Designing a nanobody against a putative Spiroplasma choline kinase

The target is a putative choline kinase from Spiroplasma, possibly a single domain of the protein.

Target sequence: MKYKCWKKLALGITNQNYLTNNNLFVRYSLPDTAFYLDHQNEIKVLEALKTTPWTIPIVDYGFEENNFYLVSHYLTNSTTIDANNLTPSLLKEASTLLKNLWAIKIDNDVVFNPKQFLNNFKVKIKTPLVDLTGYEKTIDYQKLATPTKDLVLCHNDLNPGNFLISKNKMYLIDFEYAMYNDRLFDIGSFISETLTKQEDINLWLTFFDLSPQEKEKLAAWINYQNILWIYWATYMYQERQNPIFYDIILAKYQKLKQEGQRF

Starting nanobody: QVKLQESGGGLVQPGGSLRLSCASSVPLYFFHIMGWYRQAPGKQRELVAGIRLSGITNYADSVKGRFTISRDDAKNTVFLQMNSLTTEDTAVYYCNAERYGSYIVLEYWGQGTQVTVSS

The two are predicted to dock like this:
Amino acid sequence: MKYKCWKKLALGITNQNYLTNNNLFVRYSLPDTAFYLDHQNEIKVLEALKTTPWTIPIVDYGFEENNFYLVSHYLTNSTTIDANNLTPSLLKEASTLLKNLWAIKIDNDVVFNPKQFLNNFKVKIKTPLVDLTGYEKTIDYQKLATPTKDLVLCHNDLNPGNFLISKNKMYLIDFEYAMYNDRLFDIGSFISETLTKQEDINLWLTFFDLSPQEKEKLAAWINYQNILWIYWATYMYQERQNPIFYDIILAKYQKLKQEGQRF
Amino acid sequence: QVKLQESGGGLVQPGGSLRLSCASSVPLYFFHIMGWYRQAPGKQRELVAGIRLSGITNYADSVKGRFTISRDDAKNTVFLQMNSLTTEDTAVYYCNAERYGSYIVLEYWGQGTQVTVSS
């Protein structure tokens, strides 16, 4: 092992995370995610981001026993965005980070395929825990289709923990899902994962100048990803049997039933 | 803002009962786990009871059989029924909720409500 992992962190629910004795963060990927994560593409994304001031520099990466690992500096005394610390200036800064990411160009880019990505989980689930059949039929893949000219490098996994704040500077982290996609996916992920009040959603949307057609497509993306992540959590519960994934399934399912009309 | 507001604390005689409430400004399914912690003077904050979305509960050994946690999703409220109280139960009681993300556990805390058990 190249890095002596000094302390296993209790952070995160998908990867194994460690802090080394010289203040490095190590993310160790597990085999049960290999069918849906493209770490070769992640490397290309990280290389394209290496000179940006709004990402954390990568110290090293590689494969150990066919499992991908990533090493970065550990930002001490950092916080994240969540619903309790939102301000208009934090929302504007988050929107600026997304626009900066969407402007990055990568050769030989990988494009997100929403039907295939969802199906990758669905075919591996042996025992569904909630009934998604009616909800899955509401996904309008024709509406989600995105012309090549509109594809940008998206994060594709925006949750509050992926925005770090240290010394009044915001960083975007965790690019394991990053690939070319519709920017509306990222805008919708932030709404779904972070925002609880309509006033904050309205403010968030002002930073992107969306047309009525784009707002309809945004709603379609929010519907898709709310269903997608239940399939993901069901697969993860099946493989890991960690009760936190069952909590995630139930939380997202109840949200899907009650908040599908909020936007 | 996500807010958790406790109520129902107060002064009670040993052997008595109190019911604490924690009202949430957002639906309870926003959180993955909710619970109650307490902190007595000069002591560390300790877990009292937790409840998952599934309804599965857990309790500290010192309160098992005497305390019951429950949730009412329609009212966005979590309750702690405290029976057979003793002076060792005197503390500030805090509502807590957790939401899990990729690299973070987001925690939400109420401001606390005082419970005093004395003759």
């Amino acid at each position: 092992m190249k890095y002596k992992c000094w302390k296993k962190l209790a952070l995160g629910i998908t990867n194994q995370n460690y802090l080394t004795n010289n203040n490095l963060f190590v993310r160790y990927s597990l085999p049960d995610t290999a069918f849906y994560l493209d770490h070769q593409n992640e490397i290309k994304v990280l290389e394209a981001l290496k000179t940006t001031p709004w990402t954390i520099p990568i110290v090293d990466y590689g494969f150990e026993e066919n499992n991908f690992y990533l090493v970065s500096h550990y930002l001490t005394n950092s916080t994240t965005i969540d619903a309790n610390n939102l301000t208009p200036s934090l929302l504007k800064e988050a929107s600026t980070l997304l626009k900066n990411l969407w402007a990055i160009k990568i050769d030989n880019d990988v494009v997100f395929n929403p039907k295939q990505f969802l199906n990758n989980f669905k075919v591996k689930i042996k025992t569904p825990l909630v009934d998604l059949t009616g909800y899955e039929k509401t996904i309008d893949y024709q509406k989600l289709a995105t012309p090549t000219k509109d594809l940008v490098l998206c994060h594709n996994d925006l949750n509050p923990g992926n925005f770090l704040i240290s010394k009044n500077k915001m960083y975007l982290i965790d690019f394991e899902y990053a690939m070319y996609n519709d920017r509306l996916f990222d805008i919708g992920s932030f709404i779904s994962e972070t925002l609880t009040k309509q006033e904050d959603i309205n403010l968030w949307l002002t930073f992107f100048d969306l047309s009525p057609q784009e707002k309809e497509k945004l709603a379609a993306w929010i519907n898709y990803q709310n269903i997608l992540w239940i399939y993901w959590a069901t697969y993860m519960y099946q493989e890991r049997q960690n009760p936190i994934f069952y909590d995630i399934i139930l939380a997202k399912y109840q949200k899907l039933k009650q908040e599908g009309q909020r936007f | 803002q996500v807010k958790l507001q406790e109520s129902g604390g107060g002064l009670v005689q040993p052997g008595g009962s109190l019911r604490l409430s924690c009202a949430s400004s957002v639906p309870l399914y926003f959180f993955h786990i909710m619970g109650w912690y307490r902190q007595a003077p000069g002591k560390q904050r300790e877990l009292v009871a937790g409840i998952r979305l599934s309804g599965i509960t857990n309790y500290a050994d010192s309160v098992k059989g005497r305390f019951t946690i429950s949730r009412d999703d329609a009212k966005n409220t979590v309750f702690l029924q405290m029976n057979s109280l003793t002076t060792e139960d005197t503390a500030v009681y805090y509502c807590n909720a957790e939401r899990y993300g990729s690299y973070i556990v987001l925690e939400y805390w109420g401001q606390g409500t005082q419970v005093t058990v004395s003759s």

Numbering runs sequentially along each chain, without an antibody scheme. The target's site combines loops around I13, T80–N84 and N159 with helical stretches at P160–N162, S192–T194 and P243–E259. The nanobody meets it mainly through its three binding loops, CDR1, CDR2 and CDR3. All structures and binding effects here, however plausible, are computed rather than measured. Each variant is built on the working design, the best so far, and compared with it.

1. H32→Y mutates a CDR1 histidine resting against target D247 and I248. Set against the working design, its predicted binding is about equivalent. Tyrosine keeps both neighbors and reaches target A251, but binder R52 loses packing with target D247, so gains and losses may cancel. The mutation is not kept.

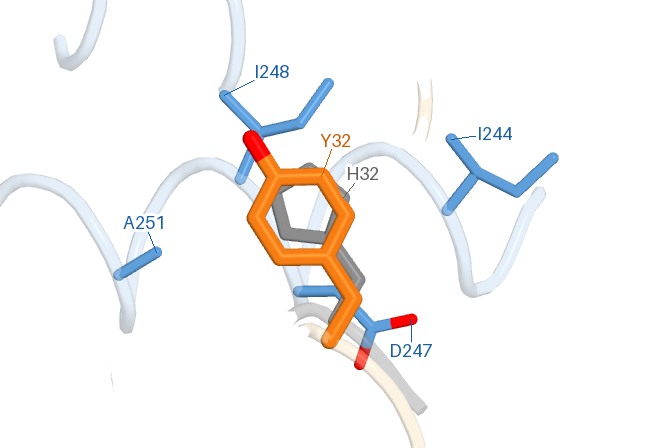
H32→Y with target I244, D247, I248 and A251 in blue, the old side chain in gray and the new one in orange. In every panel, a dashed line is a polar contact in that particular model; the discussion ignores those that don't recur across predictions.

2. S54→H changes a CDR2 serine touching target Y246, and Y108→I a CDR3 tyrosine lying against target N84. Modeling suggests a large loss of affinity. No reliable binding pose emerges, so contacts cannot show which mutation is responsible.

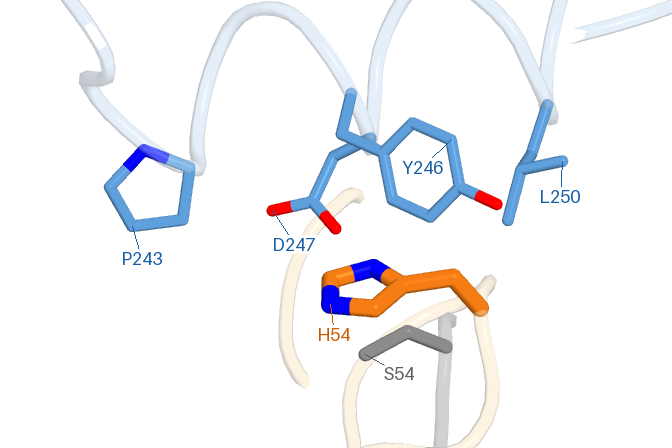
S54→H with target P243, Y246, D247 and L250.

3. H32→Y, beside target D247 and I248, returns with L106→Q, at a CDR3 leucine covering target D82 and P160. This variant is expected to bind less well. Y32 again reaches target A251, while Q106 hydrogen-bonds to the target's I81 backbone and keeps D82 but leaves P160. Since H32→Y alone is neutral, the likely cost is uncovering the nonpolar proline ring.

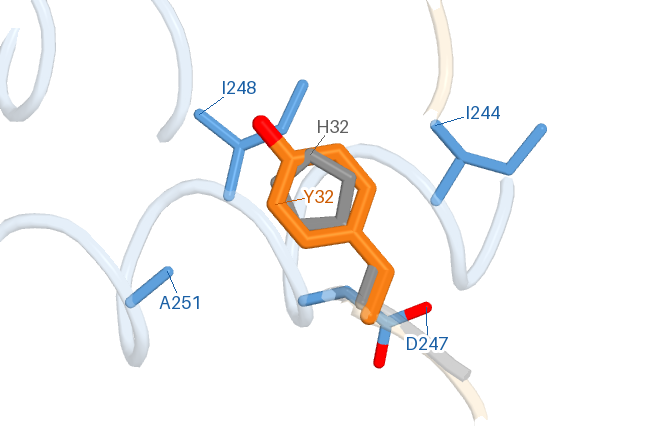
H32→Y with target I244, D247, I248 and A251.

4. Y29→W replaces a CDR1 tyrosine that lies along target Q254, K255, Q258 and E259, hydrogen-bonding to the last. G101→R replaces a CDR3 glycine grazing target I13 and N159. Predicted binding is judged far worse. The model finds no dependable pose; either larger side chain might crowd the interface.

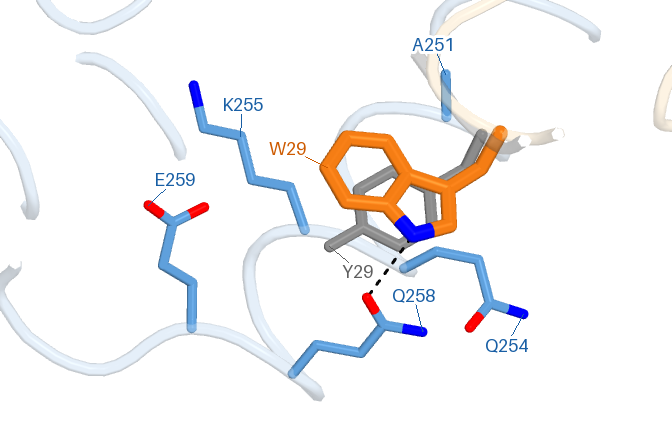
Y29→W with target A251, Q254, K255, Q258 and E259.

5. G101→A alters the glycine near target I13 and N159, and L106→Y the leucine over target D82 and P160. In the model, the binder gains affinity. A101 settles against target N159. Y106 keeps the leucine's contacts and adds hydrogen bonds to target T80 and the backbone of I81 and G161. An aromatic ring plausibly suits the proline surface, though this variant cannot apportion the credit. Both mutations enter the working design.

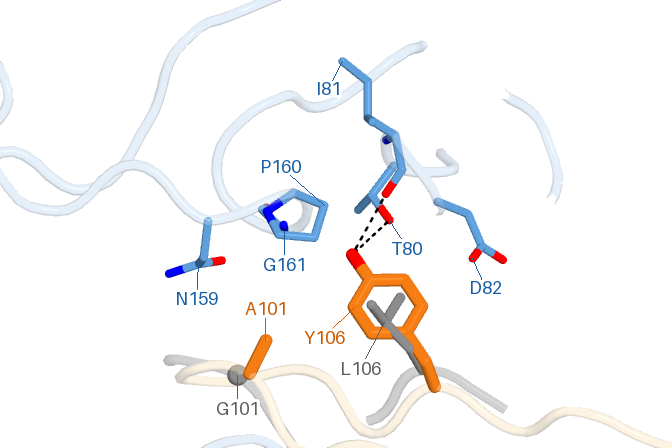
L106→Y and G101→A with target T80, I81, D82, N159, P160 and G161.

6. S102→T changes a CDR3 serine paired backbone to backbone with target I13, and Y106→W changes the new tyrosine at target T80–D82, P160 and G161. The variant is predicted to bind more weakly. T102 preserves the pairing, while W106 keeps the hydrogen bond to target T80 but loses those to the backbone. The bulkier indole or the branched threonine may fit poorly.

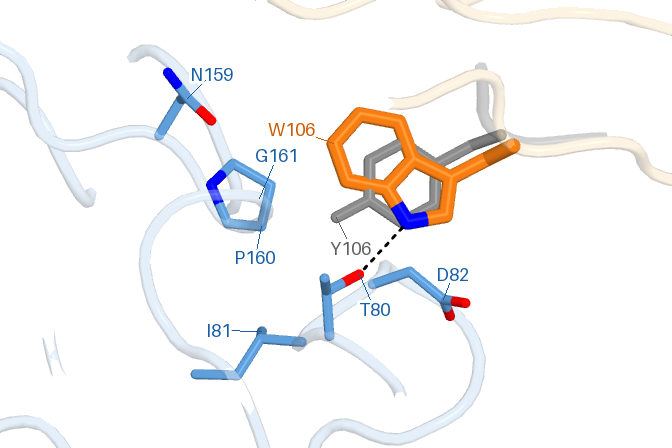
Y106→W with target T80, I81, D82, N159, P160 and G161.

7. Y100→R replaces a CDR3 tyrosine resting on target I244, and Y106→F removes the hydroxyl from the ring beside target T80 and P160. Computed binding falls far below the working design's. With no trustworthy pose, this variant alone cannot separate the mutations.

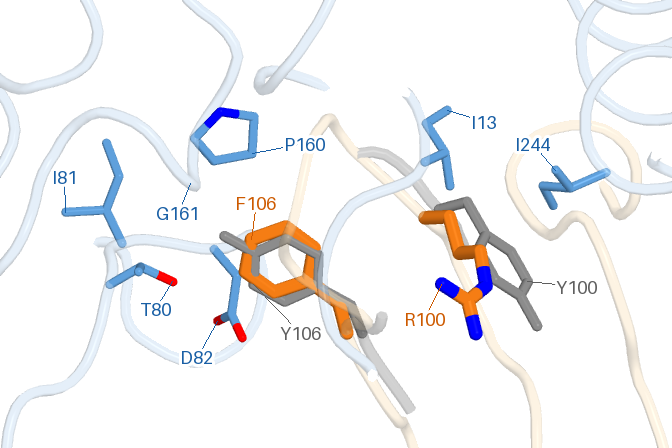
Y106→F and Y100→R with target I13, T80, I81, D82, P160, G161 and I244.

8. S54→E alters the serine against target Y246, and Y106→I the tyrosine spanning target T80–D82, P160 and G161. Modeling points to a steep drop in affinity. E54 touches target L250 instead of Y246, and I106 retains only D82 and P160. Losing the ring may hurt, as may placing a carboxylate near acidic target D247.

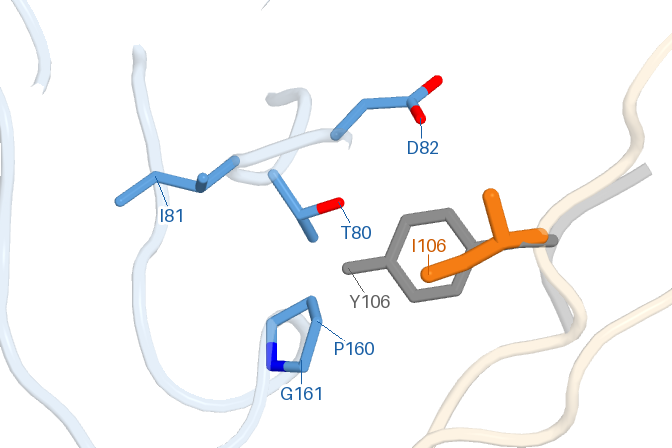
Y106→I with target T80, I81, D82, P160 and G161.

9. F30→W enlarges a CDR1 phenylalanine touching target A83 and T196. This variant is expected to bind better. W30 keeps T196 and exchanges A83 for T194, although binder R99 loses a hydrogen bond to the target's E193 backbone. The broader ring probably covers the two threonines more fully. W30 joins the working design.

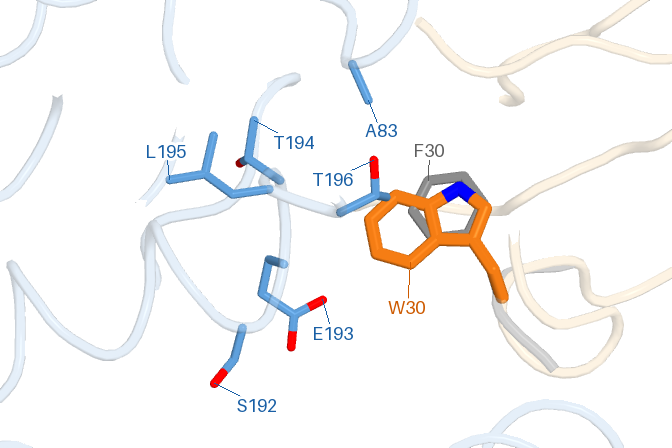
F30→W with target A83, S192, E193, T194, L195 and T196.

10. A101→G removes the methyl group touching target N159 and P160, while Y106→F removes the hydroxyl from the tyrosine bonded to target T80, I81 and G161. Predicted binding is judged about equal. G101 has no lasting target contact, and F106 only packs against target D82 and P160. This hints that the ring at 106 matters more than its hydrogen bonds or the methyl at 101. Neither mutation is kept.

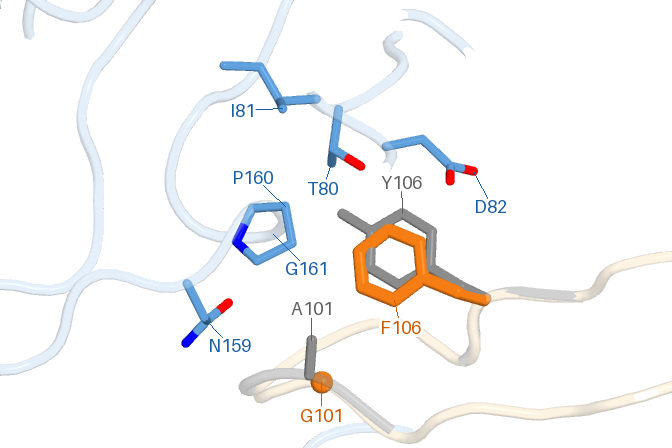
Y106→F and A101→G with target T80, I81, D82, N159, P160 and G161.

11. Y29→F changes the tyrosine that lines target Q254, K255 and Q258 and hydrogen-bonds to E259. Y100→E changes the one on target I244. The modeled affinity falls sharply. F29 adds target A251 but loses the hydrogen bond, and E100 lies against target I13 and I244. A charge between two isoleucines is a plausible cost, though the lost bond could contribute.

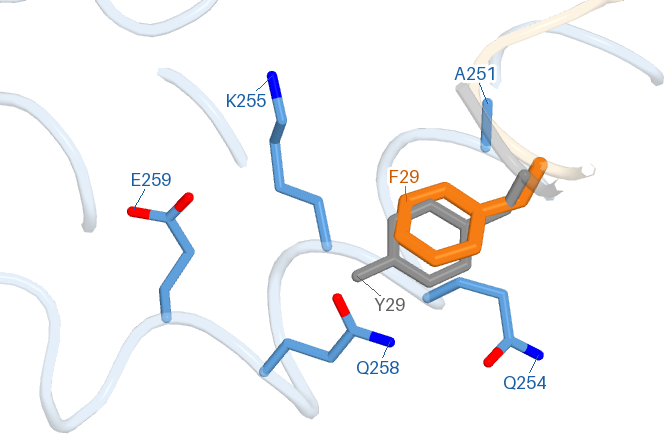
Y29→F with target A251, Q254, K255, Q258 and E259.

12. Y106→F now comes alone, at the tyrosine that covers target D82 and P160 and bonds to T80, I81 and G161. It is predicted to bind about equally well. The hydrogen bonds vanish and the packing stays, so the hydroxyl seems dispensable, perhaps because its bonds merely replace those to water. The working design keeps Y106.

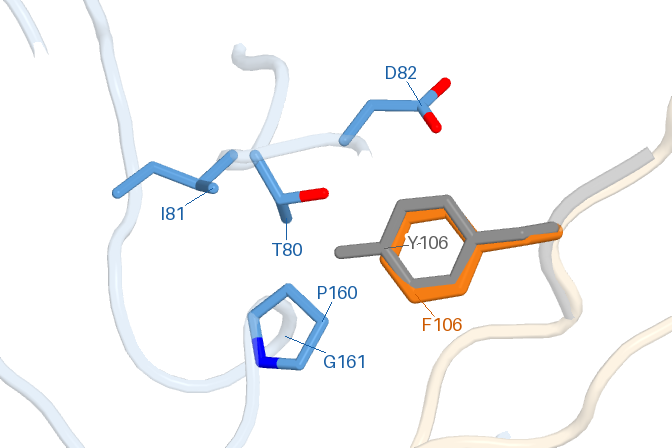
Y106→F with target T80, I81, D82, P160 and G161.

13. Y106→R replaces that same ring over target D82 and P160, and Y108→L the ring against target N84. Against the working design, computed binding is far worse. R106 forms a salt bridge with target D82 and hydrogen-bonds to T80 and I81, while L108 hardly reaches N84. An exposed salt bridge may be poor compensation for aromatic packing at either position.

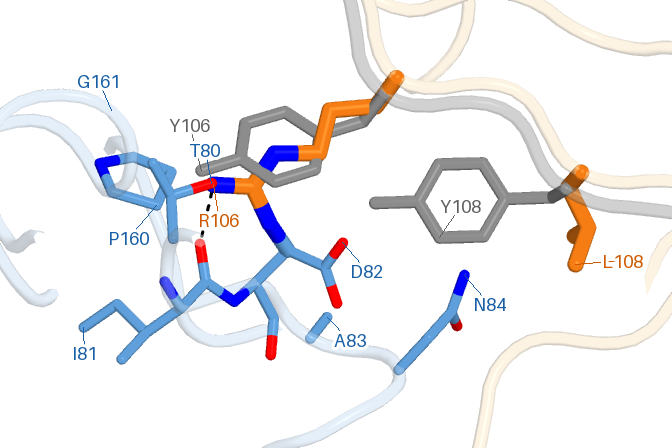
Y106→R and Y108→L with target T80, I81, D82, A83, N84, P160 and G161.

14. R52→I replaces a CDR2 arginine that touches target P243 and forms a salt bridge with D247. Y100→I replaces the tyrosine on target I244. Modeling suggests that much affinity is lost. No convincing pose is found. Isoleucine supplies neither the charge nor the broad ring, and either absence could matter.

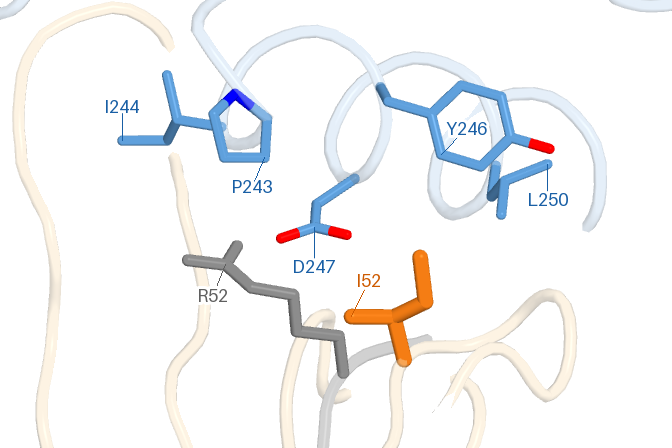
R52→I with target P243, I244, Y246, D247 and L250.

15. Y100→R alone changes the tyrosine resting on target I244. The variant is expected to bind far more weakly. R100 still touches I244, so the contacts do not explain the drop. A flat, uncharged ring probably suits this nonpolar spot better than a flexible, charged chain, and this mutation could account for variant 7.

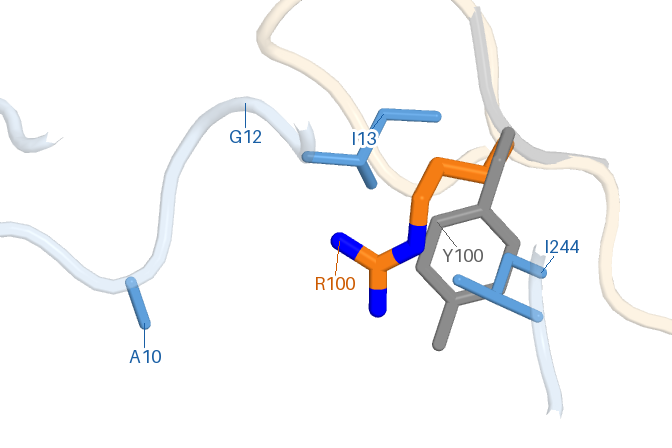
Y100→R with target A10, G12, I13 and I244.

16. A101→E changes the alanine against target N159 and P160. Y103→R changes a CDR3 tyrosine that touches target G161 and I173 and hydrogen-bonds to the G161 backbone. Predicted binding is judged much worse. E101 sits near target E193, which loses its salt bridge with binder R99, and R103 shifts to target G12 and D174. Repulsion between the glutamates is a likely contributor, alongside the lost tyrosine contacts.

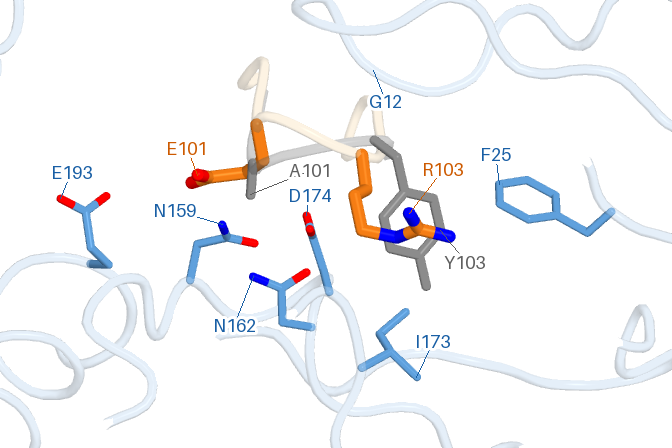
Y103→R and A101→E with target G12, F25, N159, N162, I173, D174 and E193.

17. L53→I reshapes a CDR2 leucine against target L250 and A251, and I56→V shortens a CDR2 residue with no persistent target contact. In the model, affinity rises. I53 keeps both neighbors and adds target D247, V56 still makes no steady contact, and binder S102 regains its backbone bond with target I13. Isoleucine may fit the helix more snugly, but an indirect effect of V56 cannot be excluded. Both are carried forward.

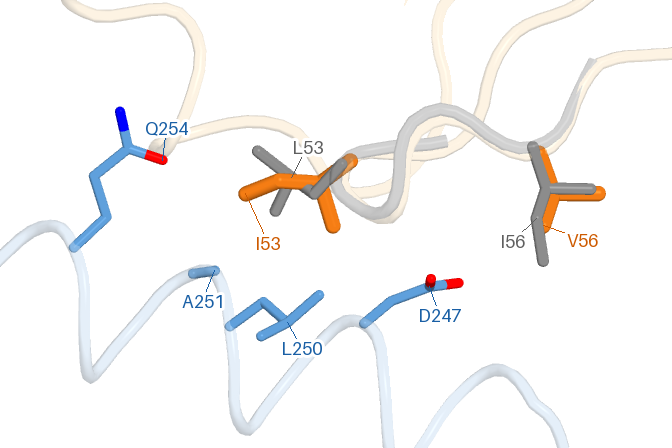
L53→I and I56→V with target D247, L250, A251 and Q254.

The best design combines F30→W, L53→I, I56→V, G101→A and L106→Y. It is predicted to bind far better than the starting nanobody, with a confidently modeled interface.

Final nanobody: QVKLQESGGGLVQPGGSLRLSCASSVPLYWFHIMGWYRQAPGKQRELVAGIRISGVTNYADSVKGRFTISRDDAKNTVFLQMNSLTTEDTAVYYCNAERYASYIVYEYWGQGTQVTVSS

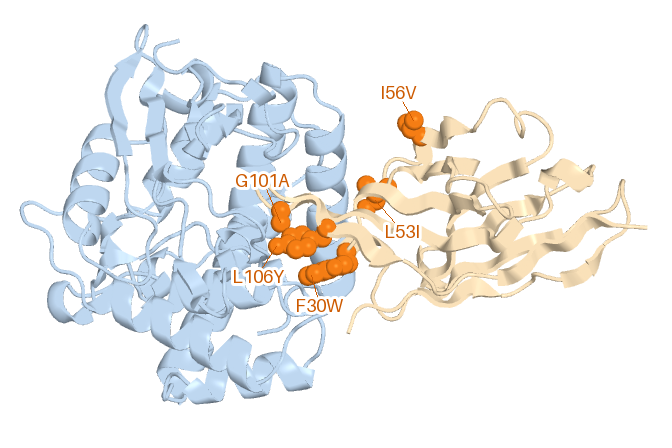
The final complex, with the target pale blue, the binder pale orange and side chains that differ from the start as orange spheres.

For this target, the predictions favor aromatic rings at several binder positions: tryptophan at 30 against target T194 and T196, tyrosine at 100 on target I244, and tyrosine or phenylalanine at 106 over target D82 and P160. They also favor a small residue at 101 and, with less certain credit, isoleucine at 53 against target L250 and A251. Position 32 accepts histidine or tyrosine.

Binder R52 and R99 supply salt bridges to target D247 and E193, and the S102 backbone pairs with target I13. These seem worth preserving, as do binder Y29, S54, Y103 and Y108, although none is mutated alone. The clearest thing to avoid is arginine at 100. Paired mutations also argue against glutamate there, large charged residues at 101, and giving up the ring at 106, even for a new salt bridge.